# Nanobody variants against a Burkholderiaceae ferredoxin

Target, ferredoxin from Burkholderiaceae: MYIILTSKPGQYRSEATDGIEPVEVHDYFYGERHVAVFVVAAIRGDAKVKIVDDDSPTTVNLVPTKFFEHFSSVPDALRSIQDLAGHGHTDARVVRRPAAHAQ

Starting nanobody, numbered sequentially along the chain: QVQLVESGGGVVQPGRSLRLSCAASGVTSGLSEMGWYRQAPGKQRELVASILPLVDITNYADSVKGRFTISRDNSKNTMYLQMNSLKPEDTAVYYCATTLLFSRHGLYYWGQGTQVTVSS

This is the structural model for those sequences.
Amino acid sequence: MYIILTSKPGQYRSEATDGIEPVEVHDYFYGERHVAVFVVAAIRGDAKVKIVDDDSPTTVNLVPTKFFEHFSSVPDALRSIQDLAGHGHTDARVVRRPAAHAQ
Amino acid sequence: QVQLVESGGGVVQPGRSLRLSCAASGVTSGLSEMGWYRQAPGKQRELVASILPLVDITNYADSVKGRFTISRDNSKNTMYLQMNSLKPEDTAVYYCATTLLFSRHGLYYWGQGTQVTVSS
């Protein structure tokens, strides 16, 4: 099963914990702005996503993976990301990050 | 814990305007889909308007297109619903809701609701 983690550069980041393995990283741009980072991650059973506010790094939110949409394959997760970009907005684009920096 | 507090409801005459506010507090990092819902007496709760704050995409129910506008102010963690040209059929309790981007369907944090009554 796969989930999608979202981070917003300069505001917050979602970090994988034990039981969550990043597979692909996609950078989301709106025009020239780097608005978000999407991480497609494999999960094995129950796990938690750590969400860290950049302004308050000692305050974290641990979100169970059961609250995330589960995808049966990486292509299904990528389709969901691409549907976000394909809402008729020509300024939105998603760029896959090289595998050496899957974080 | 995320908490949502609606305000701005009231009783108004048809054709008038109201502006609803939804203030978010608590740990709001990671929330990226926000919306307004309404429930009239004896009816199911329905989506009125939604916004994806990351990408500024808005969606509206057909019954409110051209009359209602959803917007947000990131500096105040507040979402708004501007309701113009109000009609008696807009009478309902209005709720704001938010969730994580790419979360499971139906898993939302909800406000307590604010009453809007449009009557002559």

All structures and binding outcomes here are computed from models of the complex, not measured.

## CDR2 and CDR3 at the target's aromatic residues

In trial 1, p.Val55Glu + p.Arg104Phe likely makes the nanobody a tighter binder than the starting design. In CDR2, Val55 rests against target Tyr28, whereas Glu55 also hydrogen-bonds to it, reaches target Tyr30 and forms a backbone hydrogen bond with target Arg33. In CDR3, Phe104 keeps the arginine's packing and backbone bond with target Phe67 but loses target Lys66 and Phe68. Binder Leu54 and Ile57 gain contacts with target Ala36 and Tyr30, respectively. Neither replacement is isolated, and both carry forward in the incumbent, the best design so far.

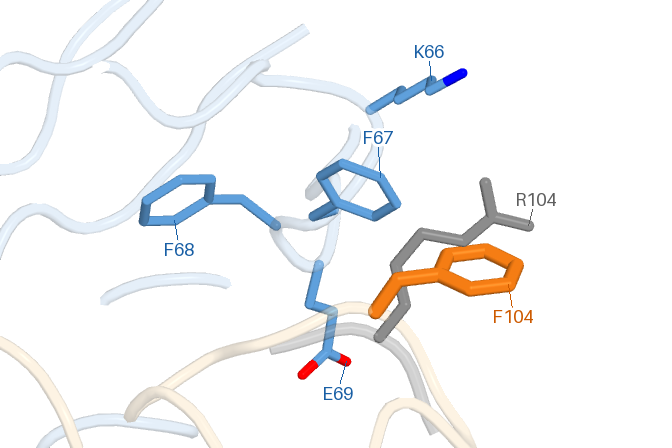
Replacement p.Arg104Phe, with the old side chain gray, the new one orange and target Lys66, Phe67, Phe68 and Glu69 blue. Here and below, any dashes link polar atoms that lie close in one sampled model; a bond that most other predictions lack is treated as absent in the text.

## CDR1 near target Tyr12, and position 104

In trial 2, the predicted interaction between the target and the p.Ser29Val variant suffers greatly. Binder Ser29 lies against target Tyr12, and valine exchanges its small polar side chain for a branched nonpolar one. The variant cannot be placed reliably, so its new contacts are unknown.

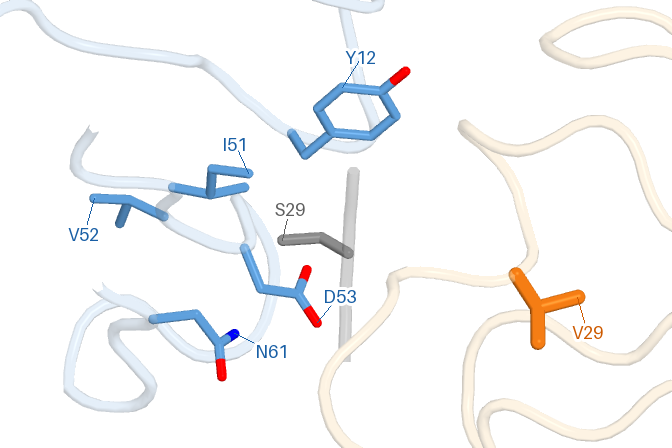
Replacement p.Ser29Val, overlaid on the earlier pose near target Tyr12, Ile51 and Asn61.

According to the structural model, p.Ser29Val + p.Gly30Asn + p.Phe104Arg sharply decreases binding in trial 3. Binder Gly30 only grazes target Tyr12 and Ile51, while binder Phe104 leans on target Phe67. Adding an amide at the first position and restoring arginine at the second still leaves the Val29 nanobody without a dependable binding geometry.

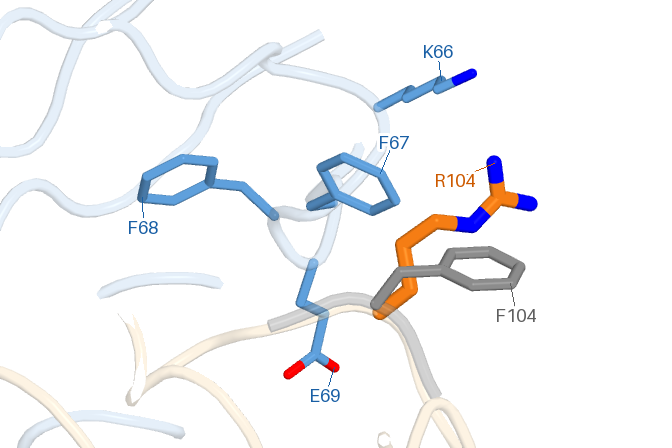
Replacement p.Phe104Arg beside target Lys66, Phe67, Phe68 and Glu69.

When p.Gly30Asn enters the binder alone in trial 4, predicted affinity falls steeply, and no convincing complex emerges. Glycine permits unusually flexible backbone geometry, which may matter in this version of the nanobody. Its faint target contacts do not explain the loss.

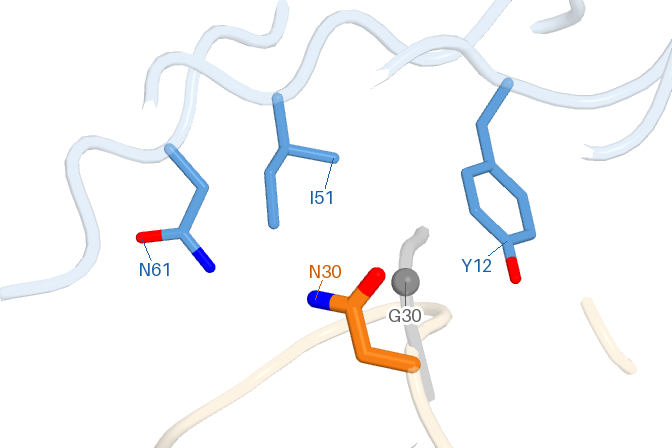
Replacement p.Gly30Asn near target Tyr12, Ile51 and Asn61.

## The CDR3 hydrophobic patch and position 55

In trial 5, p.Leu100Ile + p.Phe102Asn + p.Phe104Lys likely gives a much looser binder than the incumbent. Binder Leu100 only brushes target Val63, but binder Phe102 nestles among target Ile4, Phe38, Ser80, Ile81 and Leu84. A small polar asparagine plausibly suits this largely hydrophobic patch poorly, and lysine also removes the ring beside target Phe67. The variant's placement is uncertain, and the individual effects cannot be separated.

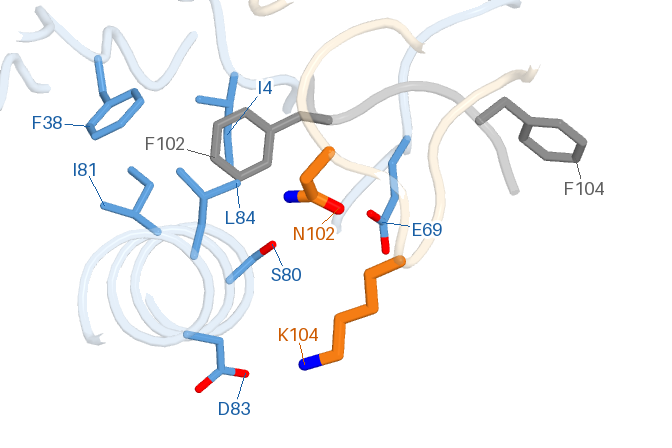
Replacements p.Phe102Asn + p.Phe104Lys, overlaid on the earlier pose near target Ile4, Phe38, Ile81 and Leu84.

In trial 6, the modelled interaction with the p.Glu55Gln + p.Phe102Trp + p.Ser103Met variant suffers heavily. Glutamine removes the charge facing target Tyr28, tryptophan enlarges the ring in the hydrophobic patch, and methionine lengthens a side chain that skims target Phe67, Phe68 and Glu69. Crowding or altered hydrogen bonding could contribute, but there is no reliable structure to check.

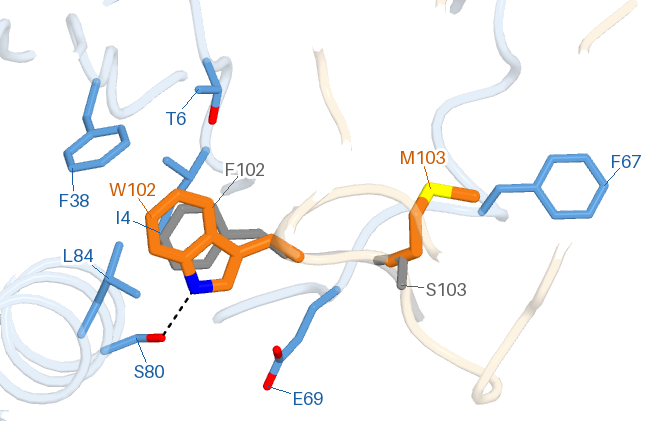
Replacements p.Phe102Trp + p.Ser103Met near target Ile4, Phe38, Phe67 and Leu84.

In the model for trial 7, p.Glu55Tyr + p.Ser103Val greatly decreases binding. A bulky ring replaces the carboxylate at target Tyr28, and the lightly engaged binder Ser103 gives way to a nonpolar residue. The new contacts are unresolved, though disruption of the Tyr28 hydrogen bond is one possible cause.

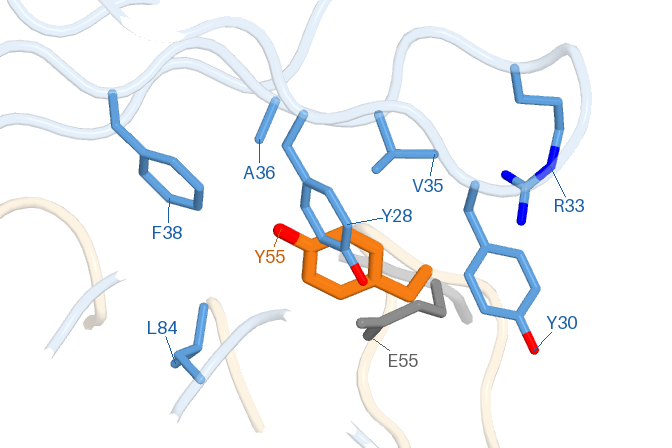
Replacement p.Glu55Tyr, overlaid on the earlier pose near target Tyr28, Tyr30 and Arg33.

## The binder loops along the target's strands

With p.Ser29Tyr + p.Gly30Asn in the binder in trial 8, expected affinity falls sharply. Two small CDR1 residues near target Tyr12 and Ile51 grow at once, and the variant finds no clear position. The loop may not accommodate this pair.

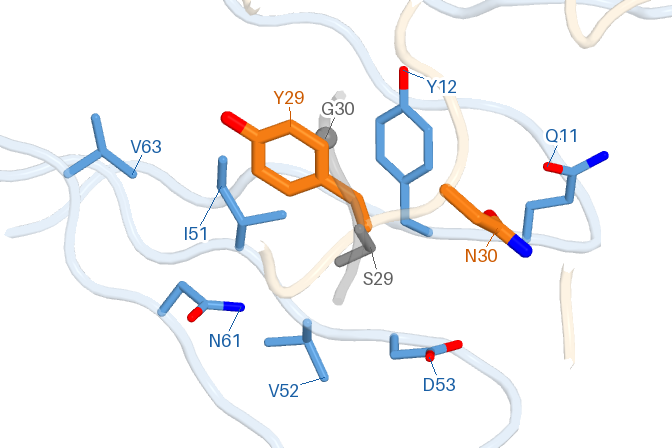
Replacements p.Ser29Tyr + p.Gly30Asn, overlaid on the earlier pose near target Tyr12, Ile51 and Val63.

In trial 9, p.Glu55Arg likely makes the nanobody a far looser binder. Glutamate can accept a hydrogen bond from the hydroxyl of target Tyr28, whereas arginine is longer, mainly a donor, and would bring positive charge near target Arg33. This single replacement suggests that the acid suits the site better, although the arginine's contacts cannot be established.

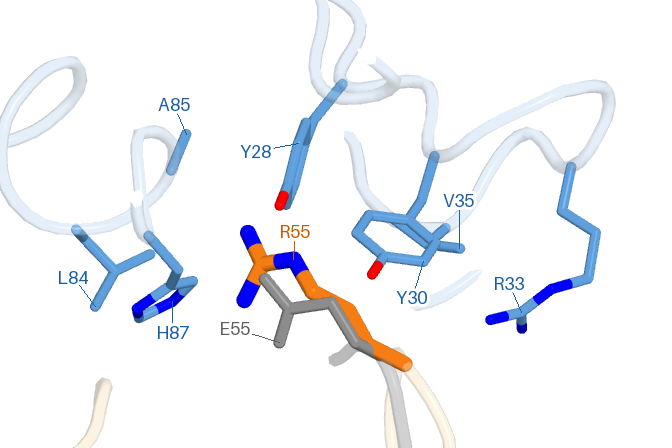
Replacement p.Glu55Arg, overlaid on the earlier pose near target Tyr28, Tyr30 and Arg33.

In trial 10, the predicted interaction with the p.Thr28Ile + p.Ser29Arg + p.Leu107Ile variant suffers, though less severely. In the incumbent, Thr28 sits at the fringe of target Asp53 and Asn61, Ser29 meets target Tyr12, and Leu107 in CDR3 meets target Phe67. Without a trustworthy complex, the larger CDR1 side chains cannot be distinguished from the altered branching at 107 as causes.

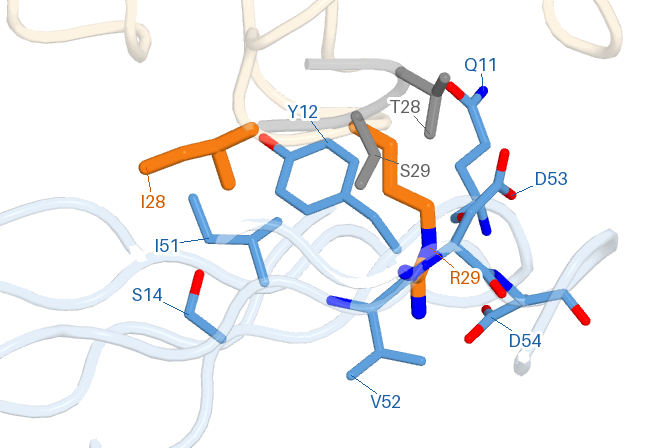
Replacements p.Thr28Ile + p.Ser29Arg, overlaid on the earlier pose near target Tyr12, Ile51 and Asp53.

According to the model, p.Val27Tyr + p.Gly30Phe + p.Leu101Ser strongly decreases binding in trial 11. Aromatic rings replace the valine against target Asn61 and the glycine near target Tyr12, while serine shortens the side chain lying on target Thr6. No firm placement results. Excess bulk in CDR1 and lost nonpolar surface in CDR3 are both plausible reasons.

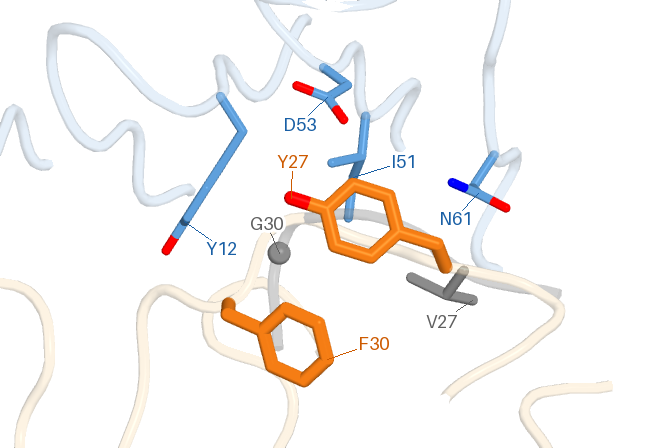
Replacements p.Val27Tyr + p.Gly30Phe, overlaid on the earlier pose near target Tyr12, Ile51 and Asn61.

When trial 12 introduces p.Leu54Asn + p.Asp56Trp, computed affinity falls far below the incumbent's. Binder Leu54 fits against target Tyr28, Ala36 and Phe38, and binder Asp56 forms a salt bridge with target Lys8. Making the first polar and the second neutral and bulky probably spoils these chemical matches, although the resulting geometry is unclear.

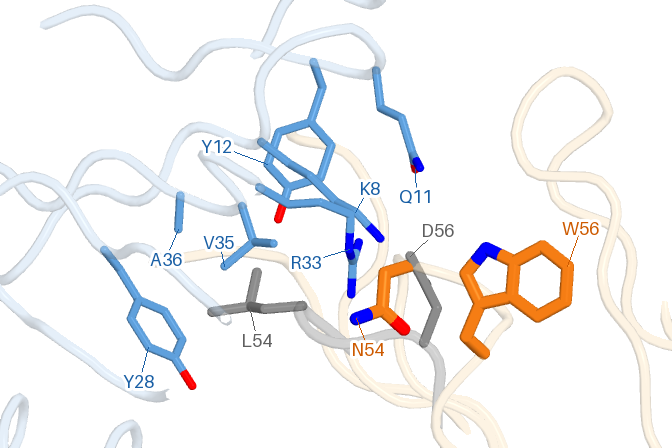
Replacements p.Leu54Asn + p.Asp56Trp, overlaid on the earlier pose near target Lys8, Tyr28 and Ala36.

## Position 104 and its companions in CDR1 and CDR2

In trial 13, p.Phe104Tyr likely makes the binder neither tighter nor looser. Tyr104 gives up the packing and backbone bond with target Phe67 and only brushes target Glu69. Meanwhile, binder Thr28 gains contact with target Val63 and binder Leu101 with target Leu84, perhaps in compensation. The trial 1 design remains the incumbent.

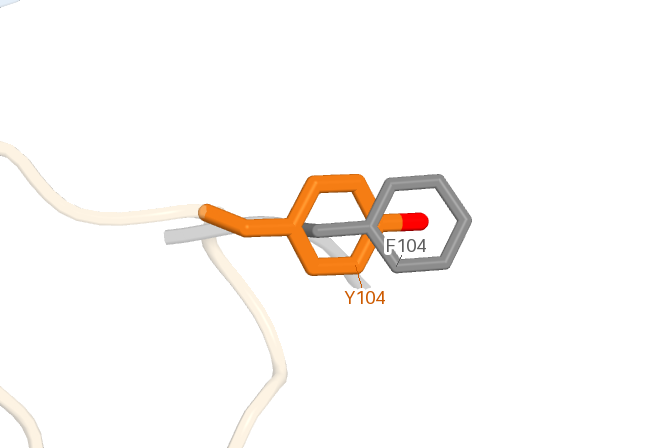
Replacement p.Phe104Tyr, with the old binder overlaid on the new pose and no target residue close enough to draw.

In trial 14, the predicted interaction with the p.Gly30Asn + p.Pro53Ile + p.Phe104Arg variant benefits. Binder Asn30 lightly touches target Thr6, Tyr12, Ser14, Ile51 and Phe68, and binder Arg104 retains the backbone bond with target Phe67. The backbone hydrogen bond to target Lys8 moves from binder position 53 to Leu54, and binder Arg72 no longer holds a like charge near that lysine. Binder Gln1 and Leu101 gain contacts with target Phe67 and Leu84, respectively.

Because Asn30 alone is unfavorable in trial 4, its effect appears to depend on its companions, perhaps through a shift in how the nanobody sits. All three replacements pass into the new incumbent.

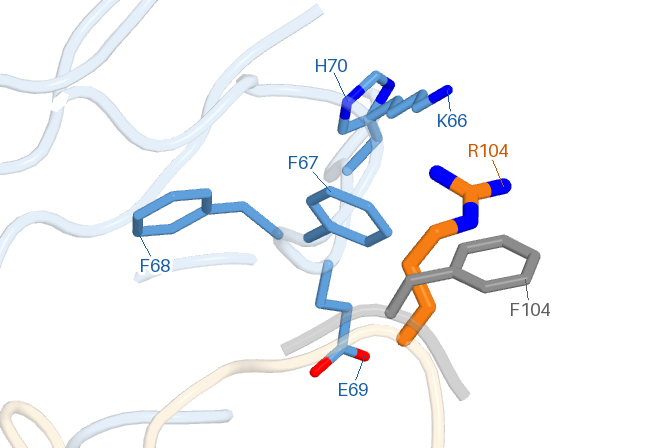
Replacement p.Phe104Arg beside target Lys66, Phe67, Phe68, Glu69 and His70.

In the model for trial 15, p.Leu54Glu + p.Arg104Gln greatly decreases binding. Binder Leu54 now lies against target Lys8, Tyr28, Ala36 and Phe38, and burying a carboxylate there may be costly despite the nearby lysine. The variant also loses the charge at 104 and has no reliable placement, so the cause remains open.

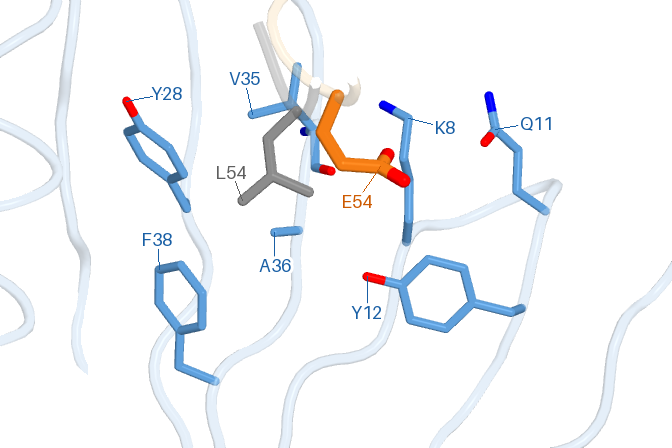
Replacement p.Leu54Glu, overlaid on the earlier pose near target Lys8, Tyr28, Ala36 and Phe38.

When p.Ser29Val enters the incumbent in trial 16, predicted affinity rises. The serine lies against target Tyr12, whereas the valine meets target Ile51 and Val63, aliphatic partners that plausibly suit it. The same replacement is strongly unfavorable in trial 2, so its benefit depends on the background established in trial 14. Val29 carries forward into the incumbent.

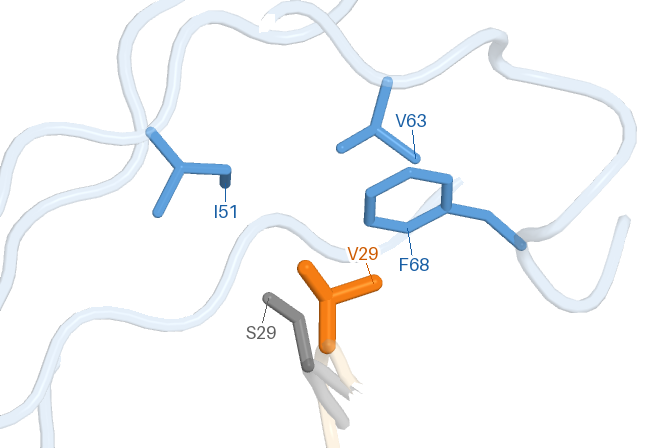
Replacement p.Ser29Val near target Ile51, Val63 and Phe68, with the old binder overlaid on the new pose.

## The charged contacts at target Lys8 and Glu69

In trial 17, p.Asp56Thr likely produces a much looser binder. Threonine is polar but neutral and cannot reproduce the aspartate's salt bridge with target Lys8. Although its contacts are unresolved, the single replacement suggests that negative charge matters here.

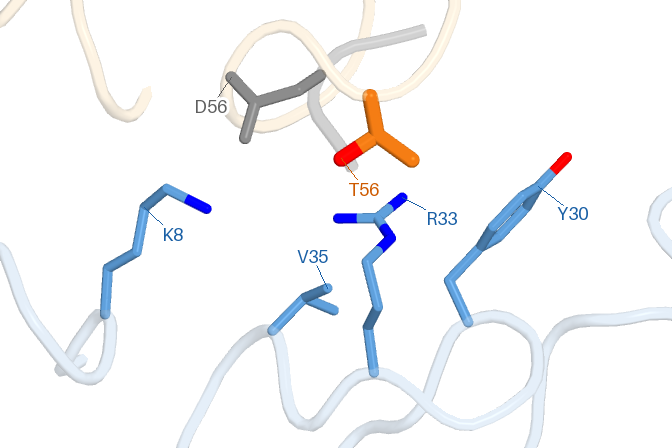
Replacement p.Asp56Thr, overlaid on the earlier pose near target Lys8, Tyr30 and Arg33.

In trial 18, the modelled interaction with the p.Arg104Leu variant suffers greatly. In this incumbent, Arg104 lies along target Glu69 and Phe71, forms a salt bridge with that glutamate and hydrogen-bonds to the backbone of target His70. Leucine keeps only a glancing contact with the glutamate, and binder Leu54 loses its contact with target Thr6. The site appears to reward arginine's reach, charge and hydrogen-bond donors in this arrangement.

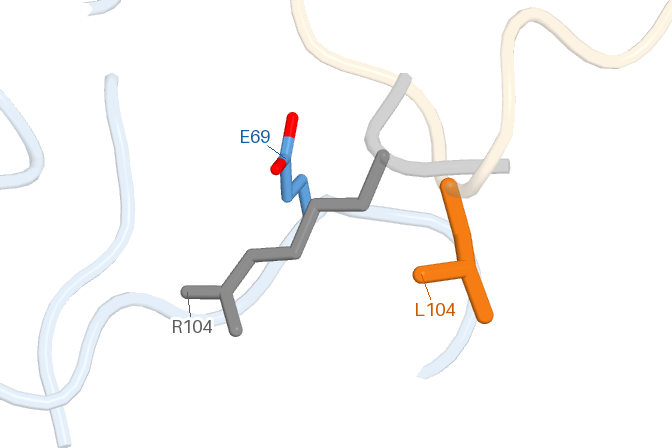
Replacement p.Arg104Leu near target Glu69, with the old binder overlaid on the new pose.

According to the model, p.Asn30Arg + p.Asp56Asn + p.Arg104Ser sharply decreases binding in trial 19. The binder loses the charges that pair with target Lys8 and Glu69, while a long cation replaces the asparagine now resting on target Phe68. No dependable complex results. The loss is consistent with trials 17 and 18, but the contribution of Arg30 is unknown.

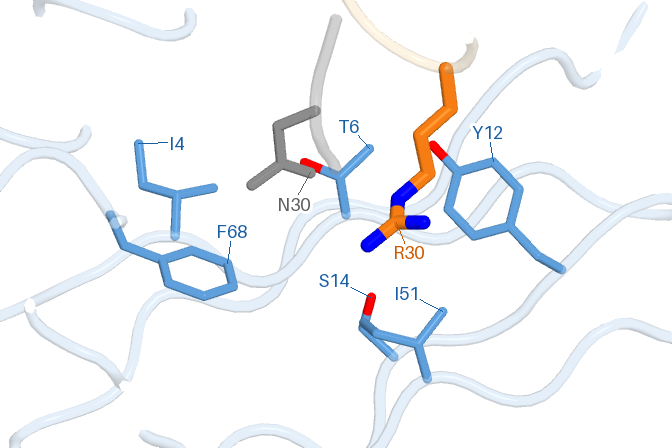
Replacement p.Asn30Arg, overlaid on the earlier pose near target Tyr12, Ile51 and Phe68.

## The whole interface

The best design is that of trial 16, which differs from the start by p.Ser29Val + p.Gly30Asn + p.Pro53Ile + p.Val55Glu. It is predicted to bind far better than the starting nanobody, with moderate confidence in the modelled interface.

Final sequence: QVQLVESGGGVVQPGRSLRLSCAASGVTVNLSEMGWYRQAPGKQRELVASILILEDITNYADSVKGRFTISRDNSKNTMYLQMNSLKPEDTAVYYCATTLLFSRHGLYYWGQGTQVTVSS

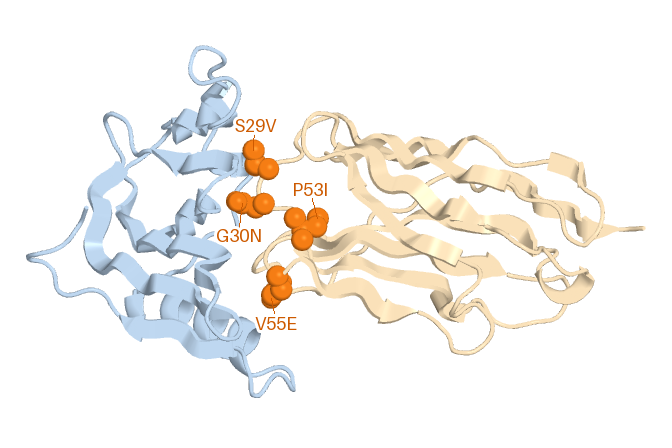
The final complex, with the target pale blue, the binder pale orange and side chains that differ from the start as orange spheres.

The predictions favor a binder that combines hydrophobic packing with well-placed charges. Binder Phe102 occupies the patch around target Ile4, Phe38, Ile81 and Leu84, with binder Leu54 and Leu101 covering adjacent surface. Phenylalanine and leucine appear suitable at these positions, although alternatives occur only alongside other replacements. Single replacements give firmer support for binder Glu55 at target Tyr28, binder Asp56 at target Lys8 and, in the final arrangement, binder Arg104 at target Glu69.

In CDR1, the models favor a small hydrophobic Val29 beside Asn30, but only in a suitable background. The poorly performing trial 3 variant differs from the final design solely in having proline at 53, so binder Ile53 matters to this combination despite little direct contact, perhaps by reshaping CDR2. The predictions argue against neutralizing positions 56 or 104 in the final design, or reversing the charge at 55. More tentatively, they also disfavor polar side chains at 54, 101 and 102 and bulky aromatic rings in CDR1.